Nanobody design against a Myxococcales endonuclease domain-containing protein

The target is an endonuclease domain-containing protein from a Myxococcales bacterium, possibly a single domain of it.

Target sequence: MTDNGSVSARNQLARHHLLLQRAAQHRANPTPAERQLWWLLRAKQQGAWFRRQHVVGEFIVDFVALTPRLVVEVDGSAHRTRATADARRDRWLARQGYRVLRVSNAEVLSSPQDVAALVRQALAP

Starting nanobody (VHH): QVQLQESGGGLVQPGGSLRLSCAASGLDISRRLASWYRQAPGKERELVATTFRDDGSTQYADSVKGRFTISRDNAKNTVSLQMNSLKPEDTAVYYCNLRNLEITLSGNYWGQGTQVTVSS

Predicted structure:
Amino acid sequence: MTDNGSVSARNQLARHHLLLQRAAQHRANPTPAERQLWWLLRAKQQGAWFRRQHVVGEFIVDFVALTPRLVVEVDGSAHRTRATADARRDRWLARQGYRVLRVSNAEVLSSPQDVAALVRQALAP
Amino acid sequence: QVQLQESGGGLVQPGGSLRLSCAASGLDISRRLASWYRQAPGKERELVATTFRDDGSTQYADSVKGRFTISRDNAKNTVSLQMNSLKPEDTAVYYCNLRNLEITLSGNYWGQGTQVTVSS
Repeated sequence: MTDNGSVSARNQLARHHLLLQRAAQHRANPTPAERQLWWLLRAKQQGAWFRRQHVVGEFIVDFVALTPRLVVEVDGSAHRTRATADARRDRWLARQGYRVLRVSNAEVLSSPQDVAALVRQALAP
Repeated sequence: QVQLQESGGGLVQPGGSLRLSCAASGLDISRRLASWYRQAPGKERELVATTFRDDGSTQYADSVKGRFTISRDNAKNTVSLQMNSLKPEDTAVYYCNLRNLEITLSGNYWGQGTQVTVSS
């Protein structure tokens, strides 16, 4: 007879494991914009260490600095079909002290230095 | 229909001041990150100033710190850039930019630009 608390803990671990696997798949297969943005962020180039396709809580974020807390998301040209779920994620991230920046694929690919400058400003105290 | 209208540019002598204004219609600036960018002829566009929605903080390019002040007026739905101690190197077209911080609000919007010329 399995303990309900033990089953719940195993279910949470299983869900977390699936998130980690999905994050690893995303890191292995970046979009062109994600690749370009990573080239701008990696190696502390903008003043903070970023992780890509990182699990934060129950969400996978495109890029995150943990100190200071900044999430950078690359939004596609697709519009707000998932607006409610994304709004809940953004509110949760804000409650955890994260600033969230959203940049489009077009901005990252066509105006990468604008994006880098905005990230630097968002990281400043 | 979203529109951003910059105004307040013009010709000014070095050391002078100008106040740029960005009036938004069709969207609520209180829910957006607002920035001013500038582009001089033959140069890449650069970020000048940002005011963040989440804590109201402001950030500036090093070249304008202490001289420029970004502000917003939610009641008038406007974002402004007060530019003091202007220098010839501040000559550029200045663009207002509003960016969605919340996923429920779509859009990254640009104004048409306003020319600032600093010459003696």

The site spans a strand around target Arg99 to Arg102, a helix carrying Asp90, and the C-terminal helix carrying Leu118 and Gln121. Initially, the binder's framework and CDR2 meet the C-terminal helix, CDR2 also engages target Arg99, and CDR3 reaches across toward Asp90. Numbering is sequential along each chain, with no antibody scheme, and all mutations are in the binder. The structures are computed rather than measured, so every effect on binding is a prediction.

1. The first mutant is S57N/I103V. In CDR2, Ser57 hydrogen-bonds to target Arg99, and in CDR3, Ile103 rests against target Ala83, Asp86, Ala87 and Arg102, with a backbone hydrogen bond to Asp90. The result is a predicted gain, and both mutations are carried forward. The nanobody shifts, bringing its Val103 to target Ala94 and its Asn57 to target Gln121 and Ala124. At target Asp114, contacts from framework Leu47 replace those from Tyr37 and Arg45. The benefit may come from this overall reseating.

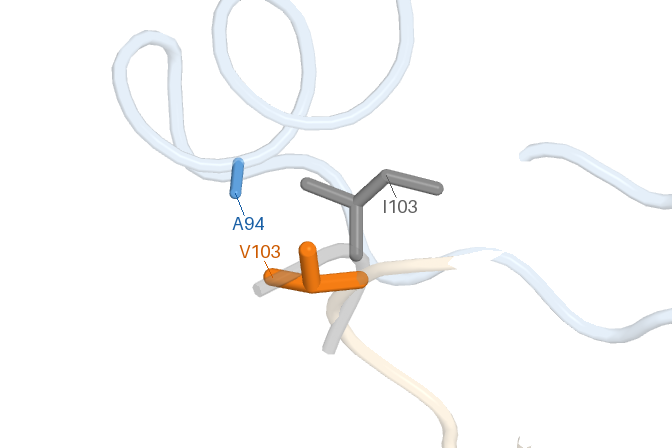
I103V beside target Ala94, with the old binder laid onto the new pose, the old side chain gray, the new one orange and the target blue. Throughout, dashed lines are the polar contacts of just the one model drawn; the description keeps to bonds found in a majority of the models.

2. L33R/L105S changes a CDR1 leucine lying against target Leu118 and Gln121, and a CDR3 leucine grazing target Ala83 and Asp90. A large predicted loss follows, and the binder cannot be placed reliably. A long, charged arginine may suit the nonpolar surface of target Leu118 poorly, though its effect is not isolated.

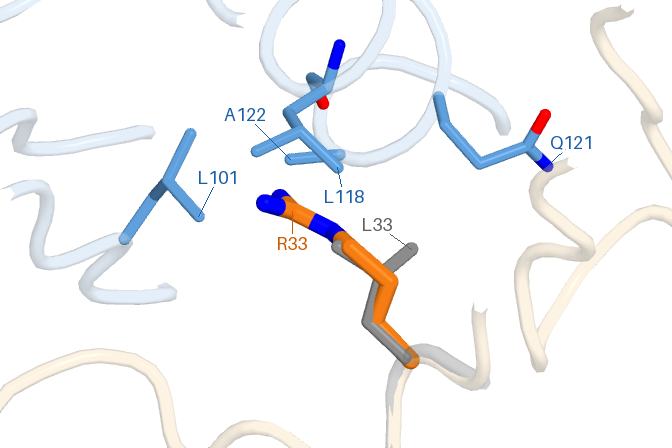
L33R overlaid on the earlier pose, near target Leu101, Leu118, Gln121 and Ala122.

3. T50K/F52K alters CDR2, where Thr50 contacts target Leu118 and Gln121, and Phe52 contacts target Arg99 and Gln121. The predicted loss is large, with no dependable binding arrangement. Plausibly, one lysine buries a charge against the helix while the other is repelled by target Arg99.

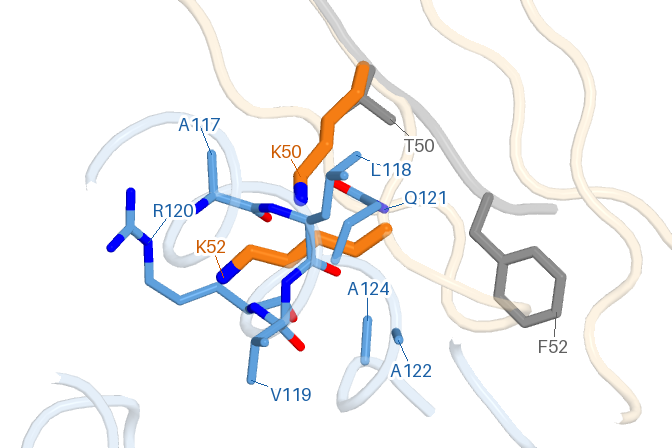
T50K/F52K overlaid on the earlier pose, along target Ala117 to Ala122 and Ala124.

4. In T51M/L101F, the original Thr51 only brushes target Gln121. Binder Leu101 sits among target Arg99, Leu101 and Ala122 and pairs its backbone with that of target Val100. This mutant shows a large predicted loss. The phenylalanine keeps those contacts and adds packing against target Leu70 and Val100, so the contacts do not explain the result, although the ring may be a strained fit.

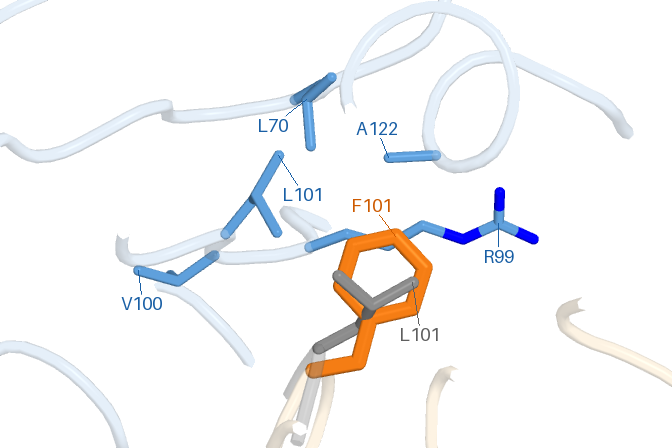
L101F among target Leu70, Arg99, Val100, Leu101 and Ala122.

5. Q59S/L101Y replaces the same strand-bound leucine along with Gln59, which lies against target Ala117 and hydrogen-bonds to Arg120 and Gln121. The pair brings a large predicted loss and leaves the binder's position uncertain. Serine is probably too short to reach target Arg120, and tyrosine, like phenylalanine, may be too bulky beside the strand.

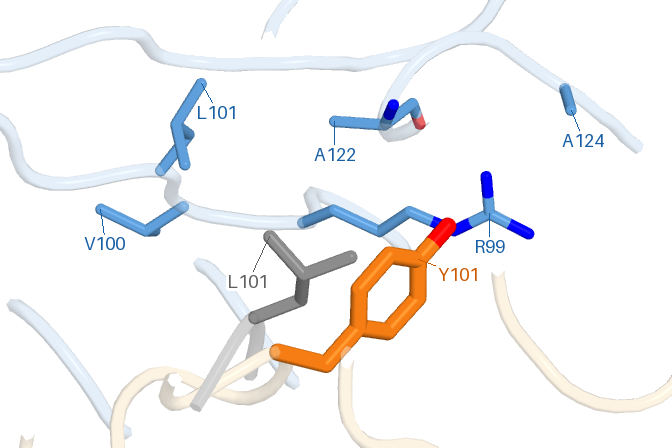
L101Y overlaid on the earlier pose, near target Arg99, Val100, Leu101 and Ala122.

6. S35R/V103I changes Ser35, at the fringe of target Leu118, and restores isoleucine where binder Val103 meets target Ala94. The outcome is a large predicted loss, without a reliable complex. Arginine may crowd the helix, or isoleucine may no longer fit now that the nanobody has shifted.

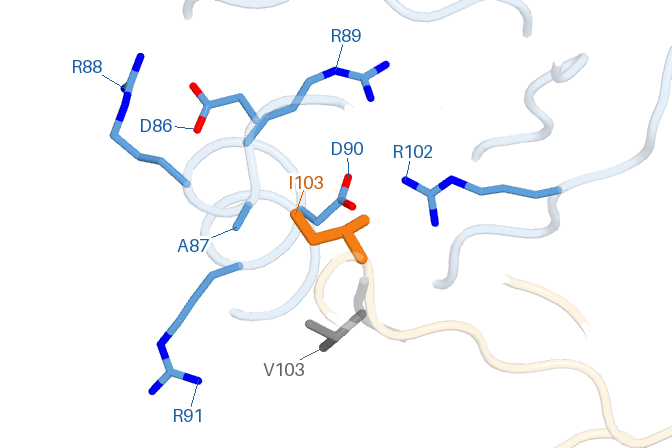
V103I overlaid on the earlier pose, beside target Asp86 to Arg91 and Arg102.

7. In G56S/R99E, the glycine has no lasting target contact, whereas binder Arg99 forms a salt bridge with target Glu107 and a hydrogen bond to the backbone of target Arg102. There is a large predicted loss, and no clear pose emerges. Charge reversal is the likelier cause, since glutamate would face another carboxylate and could not donate that hydrogen bond.

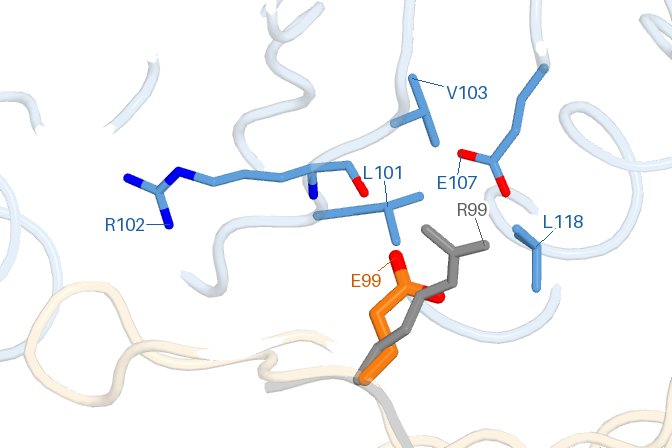
R99E overlaid on the earlier pose, near target Arg102, Glu107 and Leu118.

8. L33S/S35Y/F52G/R99H changes Leu33, Ser35 and Phe52, which lie around target Leu118 and Gln121, together with the arginine bridging to target Glu107. The predicted loss is again large, and the placement is unreliable. Serine and glycine remove packing surface, and a mostly neutral histidine is unlikely to preserve the salt bridge, but these effects cannot be separated.

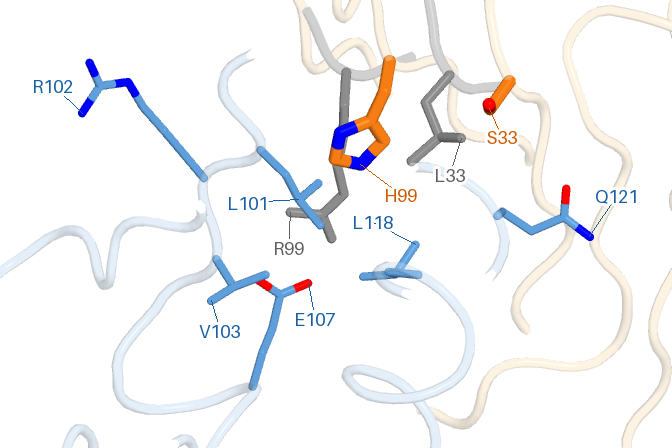
R99H and L33S with target Arg102, Glu107, Leu118 and Gln121.

9. A34V/S106R changes a CDR1 residue and a CDR3 residue, neither in steady contact with the target. It yields a predicted gain and becomes the best design so far. Val34 still makes no regular contact, but Arg106 forms a salt bridge with target Asp90 and lies against target Arg102 despite their like charges. Binder Val103 adds packing with target Tyr98 and Arg99 and a backbone hydrogen bond to Arg102. The arginine may secure CDR3, though Val34 could help from within the fold.

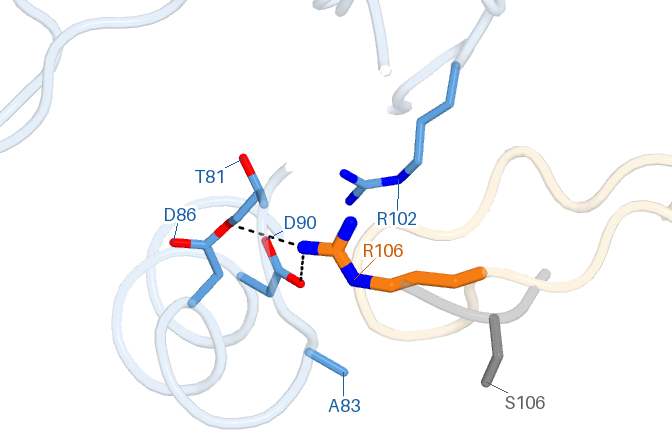
S106R near target Thr81, Ala83, Asp86, Asp90 and Arg102.

10. R53P/N100D replaces Arg53, which sits near the like-charged target Arg99 and hydrogen-bonds to the backbone of target Pro125, and Asn100, which skims target Val100. A large predicted loss results, with no trustworthy pose. Proline removes the hydrogen-bonding side chain and may distort CDR2, while aspartate may put an unpaired charge beside the strand.

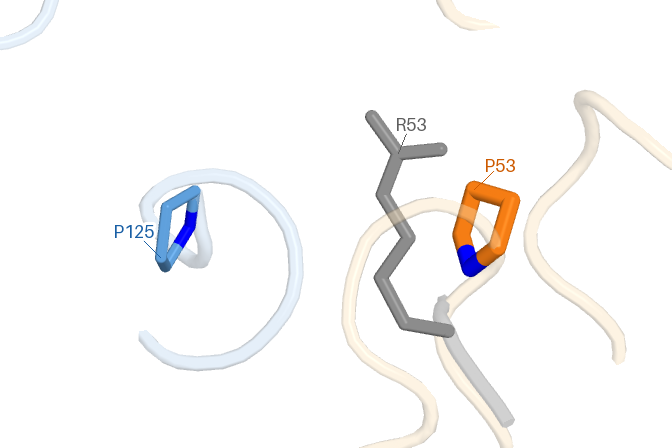
R53P overlaid on the earlier pose, next to target Pro125.

11. F52A/N100T/T104L/L105K spans CDR2 and CDR3. Phe52 contacts target Arg99 and Gln121, Thr104 contacts target Asp90 and Arg91, and Asn100 and Leu105 graze target Val100 and Arg102, respectively. This is a predicted gain, and all four mutations are kept. Leu104 extends its packing to target Ala94, Ala52 retains a backbone hydrogen bond to target Gln121, and Thr100 and Lys105 make little or no contact. Binder Arg106 adds a salt bridge to target Glu73 while nearing the like-charged Arg89, and binder Arg53 is no longer close to target Arg99. Better helix packing and charge pairing may both contribute.

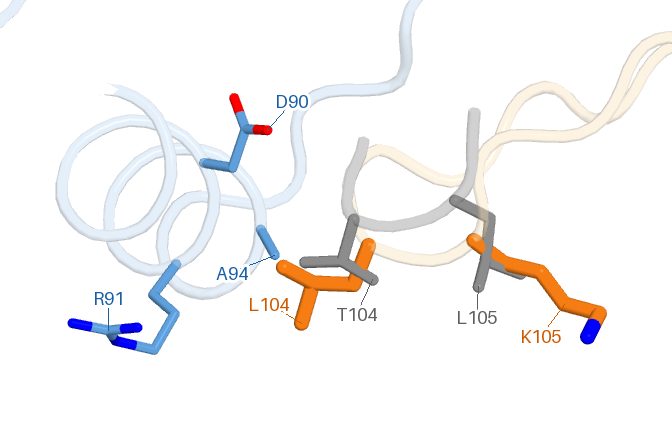
T104L/L105K with target Asp90, Arg91 and Ala94.

12. S35Y/R53K changes the serine bordering target Leu118 and the arginine that now rests on target Ala124 and bonds to the Pro125 backbone. The mutant suffers a large predicted loss. Tyr35 packs against target Leu118, but binder Thr50 leaves that residue for Gln121, and binder Ala52 loses its hold on Gln121. Lys53 gives up the arginine's contacts and approaches target Arg99. Both crowding and repulsion are plausible.

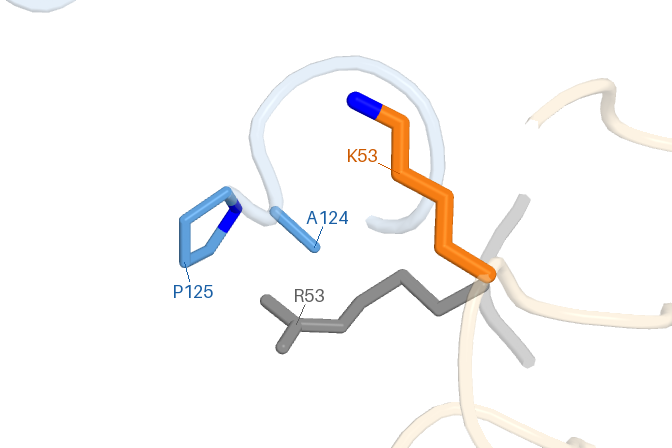
R53K with target Ala124 and Pro125.

13. S35K/L104I alters the same serine by target Leu118, plus the leucine lying on target Asp90, Arg91 and Ala94. It gives a large predicted loss and no well-defined complex. Every larger residue tried at binder position 35 has accompanied a loss, which suggests limited room, although none was tried alone.

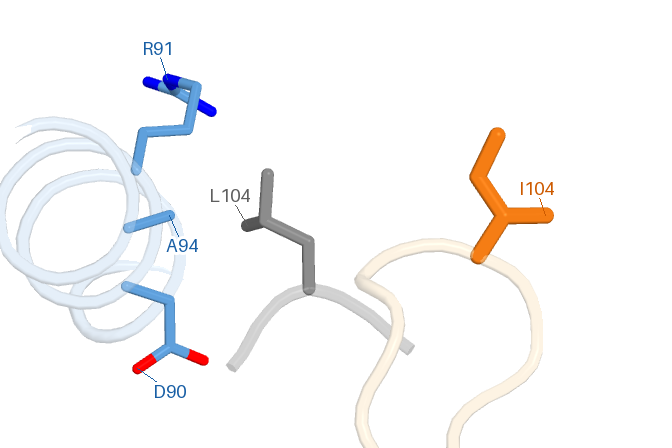
L104I overlaid on the earlier pose, beside target Asp90, Arg91 and Ala94.

14. In L33V/V103T, the original Leu33 touches target Gln121, and binder Val103 nestles between helix and strand, among target Asp90, Leu93, Ala94, Tyr98, Arg99 and Val100. The predicted loss is large. Val33 keeps its contact. Thr103 hydrogen-bonds to the helix backbone but loses target Leu93, Tyr98 and the bond to Arg102, and binder Arg106 parts from target Glu73. Because threonine is shaped much like valine, this suggests that the pocket prefers a methyl group to a hydroxyl.

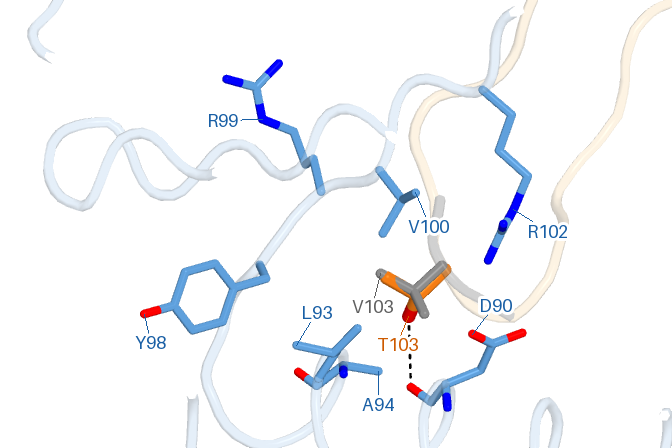
V103T among target Asp90, Leu93, Ala94, Tyr98, Val100 and Arg102.

15. L101Q/V103D/L104F/R106K changes the binder's Leu101 on the strand, Val103 in the pocket, Leu104 on the helix, and Arg106, which bridges to target Glu73 and Asp90. Together they produce a large predicted loss. Gln101 keeps the backbone pairing and Phe104 the helix contacts, but Asp103 and Lys106 have no steady partners. The cost of burying a carboxylate probably drives residue 103 out of its pocket.

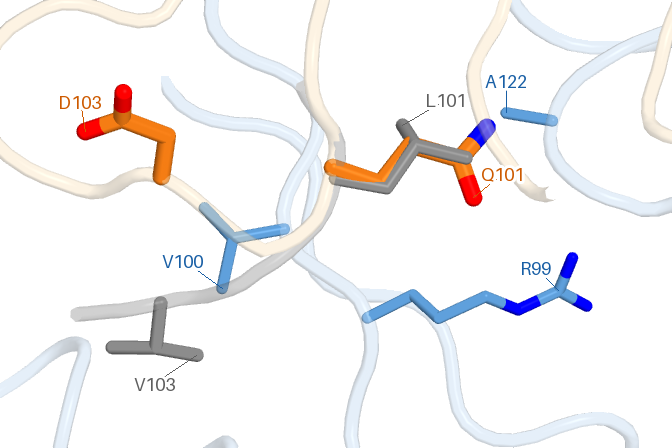
V103D and L101Q with target Arg99, Val100 and Ala122, the old binder laid onto the new pose.

16. L104I/R106K replaces the leucine on target Asp90, Arg91 and Ala94 and the arginine paired with target Glu73 and Asp90. Predicted binding is essentially unchanged, and neither mutation is adopted. Ile104 makes the same contacts, and Lys106 keeps the bridge to target Asp90 but not Glu73. Their tolerance here points toward S35K in mutant 13, and toward the mutations other than R106K in mutant 15.

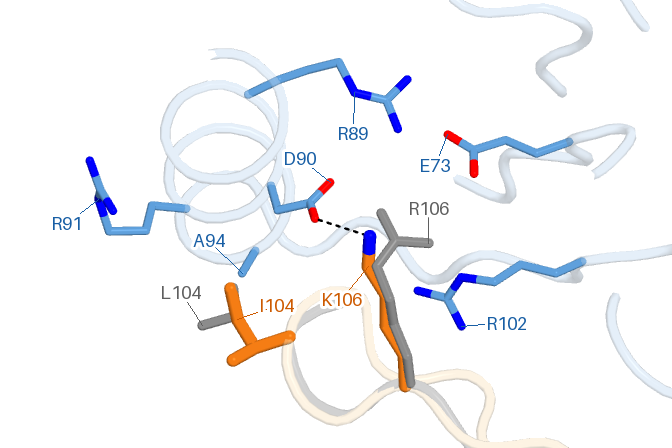
L104I/R106K with target Glu73, Asp90, Arg91, Ala94 and Arg102.

17. L33F/T58V/R99K/V103I changes Leu33 and Thr58, which respectively touch and graze target Gln121, along with the arginine paired with target Glu107 and the pocket valine. A large predicted loss follows, with the binder's orientation unresolved. Isoleucine may overfill the pocket, or lysine may fail to reproduce arginine's hydrogen bonding, but no single cause is established.

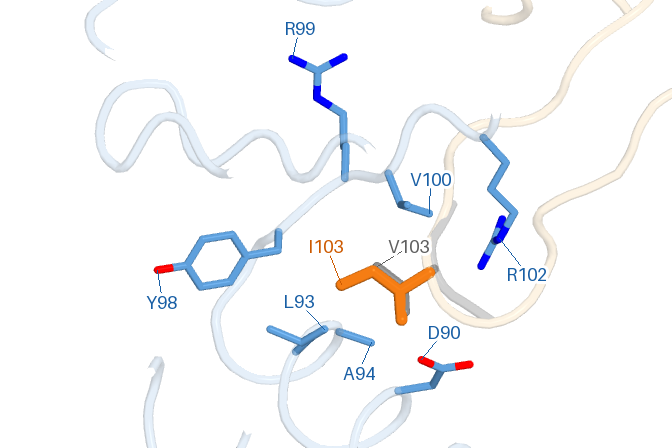
V103I overlaid on the earlier pose, among target Leu93, Ala94, Tyr98 and Val100.

18. Q59T/R106Q replaces the glutamine along target Ala117, Arg120 and Gln121 and the arginine bridging to target Glu73 and Asp90. There is no appreciable predicted gain or loss, so the best design so far stands. Thr59 hydrogen-bonds to target Gln121, while Gln106 touches target Val100 and hydrogen-bonds to Arg102. These contacts, with relief from nearby positive charges, may offset the lost salt bridges.

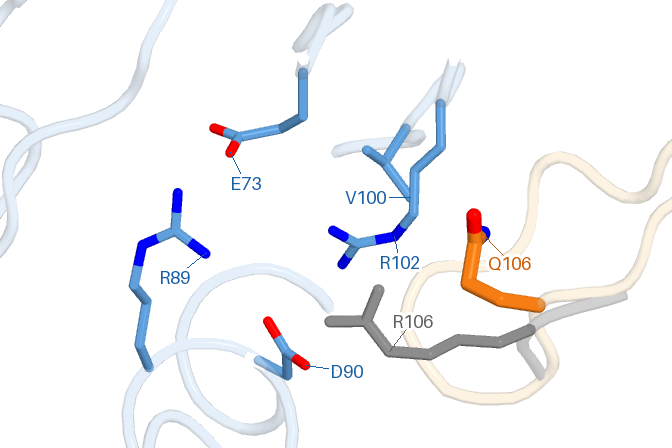
R106Q with target Glu73, Arg89, Asp90, Val100 and Arg102.

The best design overall is mutant 11, which carries A34V/F52A/S57N/N100T/I103V/T104L/L105K/S106R. It shows a large predicted gain over the start and has a confidently modeled interface.

Final sequence: QVQLQESGGGLVQPGGSLRLSCAASGLDISRRLVSWYRQAPGKERELVATTARDDGNTQYADSVKGRFTISRDNAKNTVSLQMNSLKPEDTAVYYCNLRTLEVLKRGNYWGQGTQVTVSS

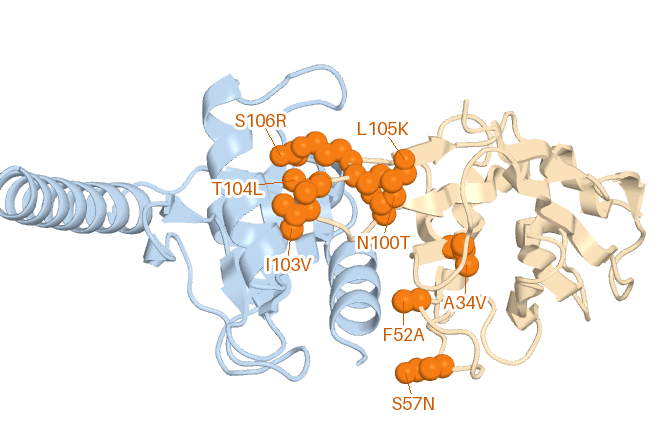
The final complex, with the target pale blue, the binder pale orange and the side chains that differ from the start as orange spheres.

Against this target, the predictions favor a CDR3 that follows the strand and offers closely fitting aliphatic side chains. Binder Leu101 pairs its backbone with target Val100, binder Val103 fills the pocket by target Leu93 and Tyr98, and leucine or isoleucine at 104 covers the adjoining helix. They also favor keeping binder Arg99 opposite target Glu107. Position 106 appears to accept a range of long polar side chains, including arginine, lysine and glutamine.

Along the target's C-terminal helix and tail, the favored binder residues are Leu33, Leu47, Thr50 and Arg53, with glutamine or threonine at 59 for hydrogen bonding. Position 52 needs no aromatic ring, since alanine serves. Because the mutations always came in groups, the warnings are inferences, but the predictions argue against enlarging binder Ser35, placing an aromatic ring at 101, making 103 polar or bulkier in this pose, and introducing positive charge at 33, 50 or 52.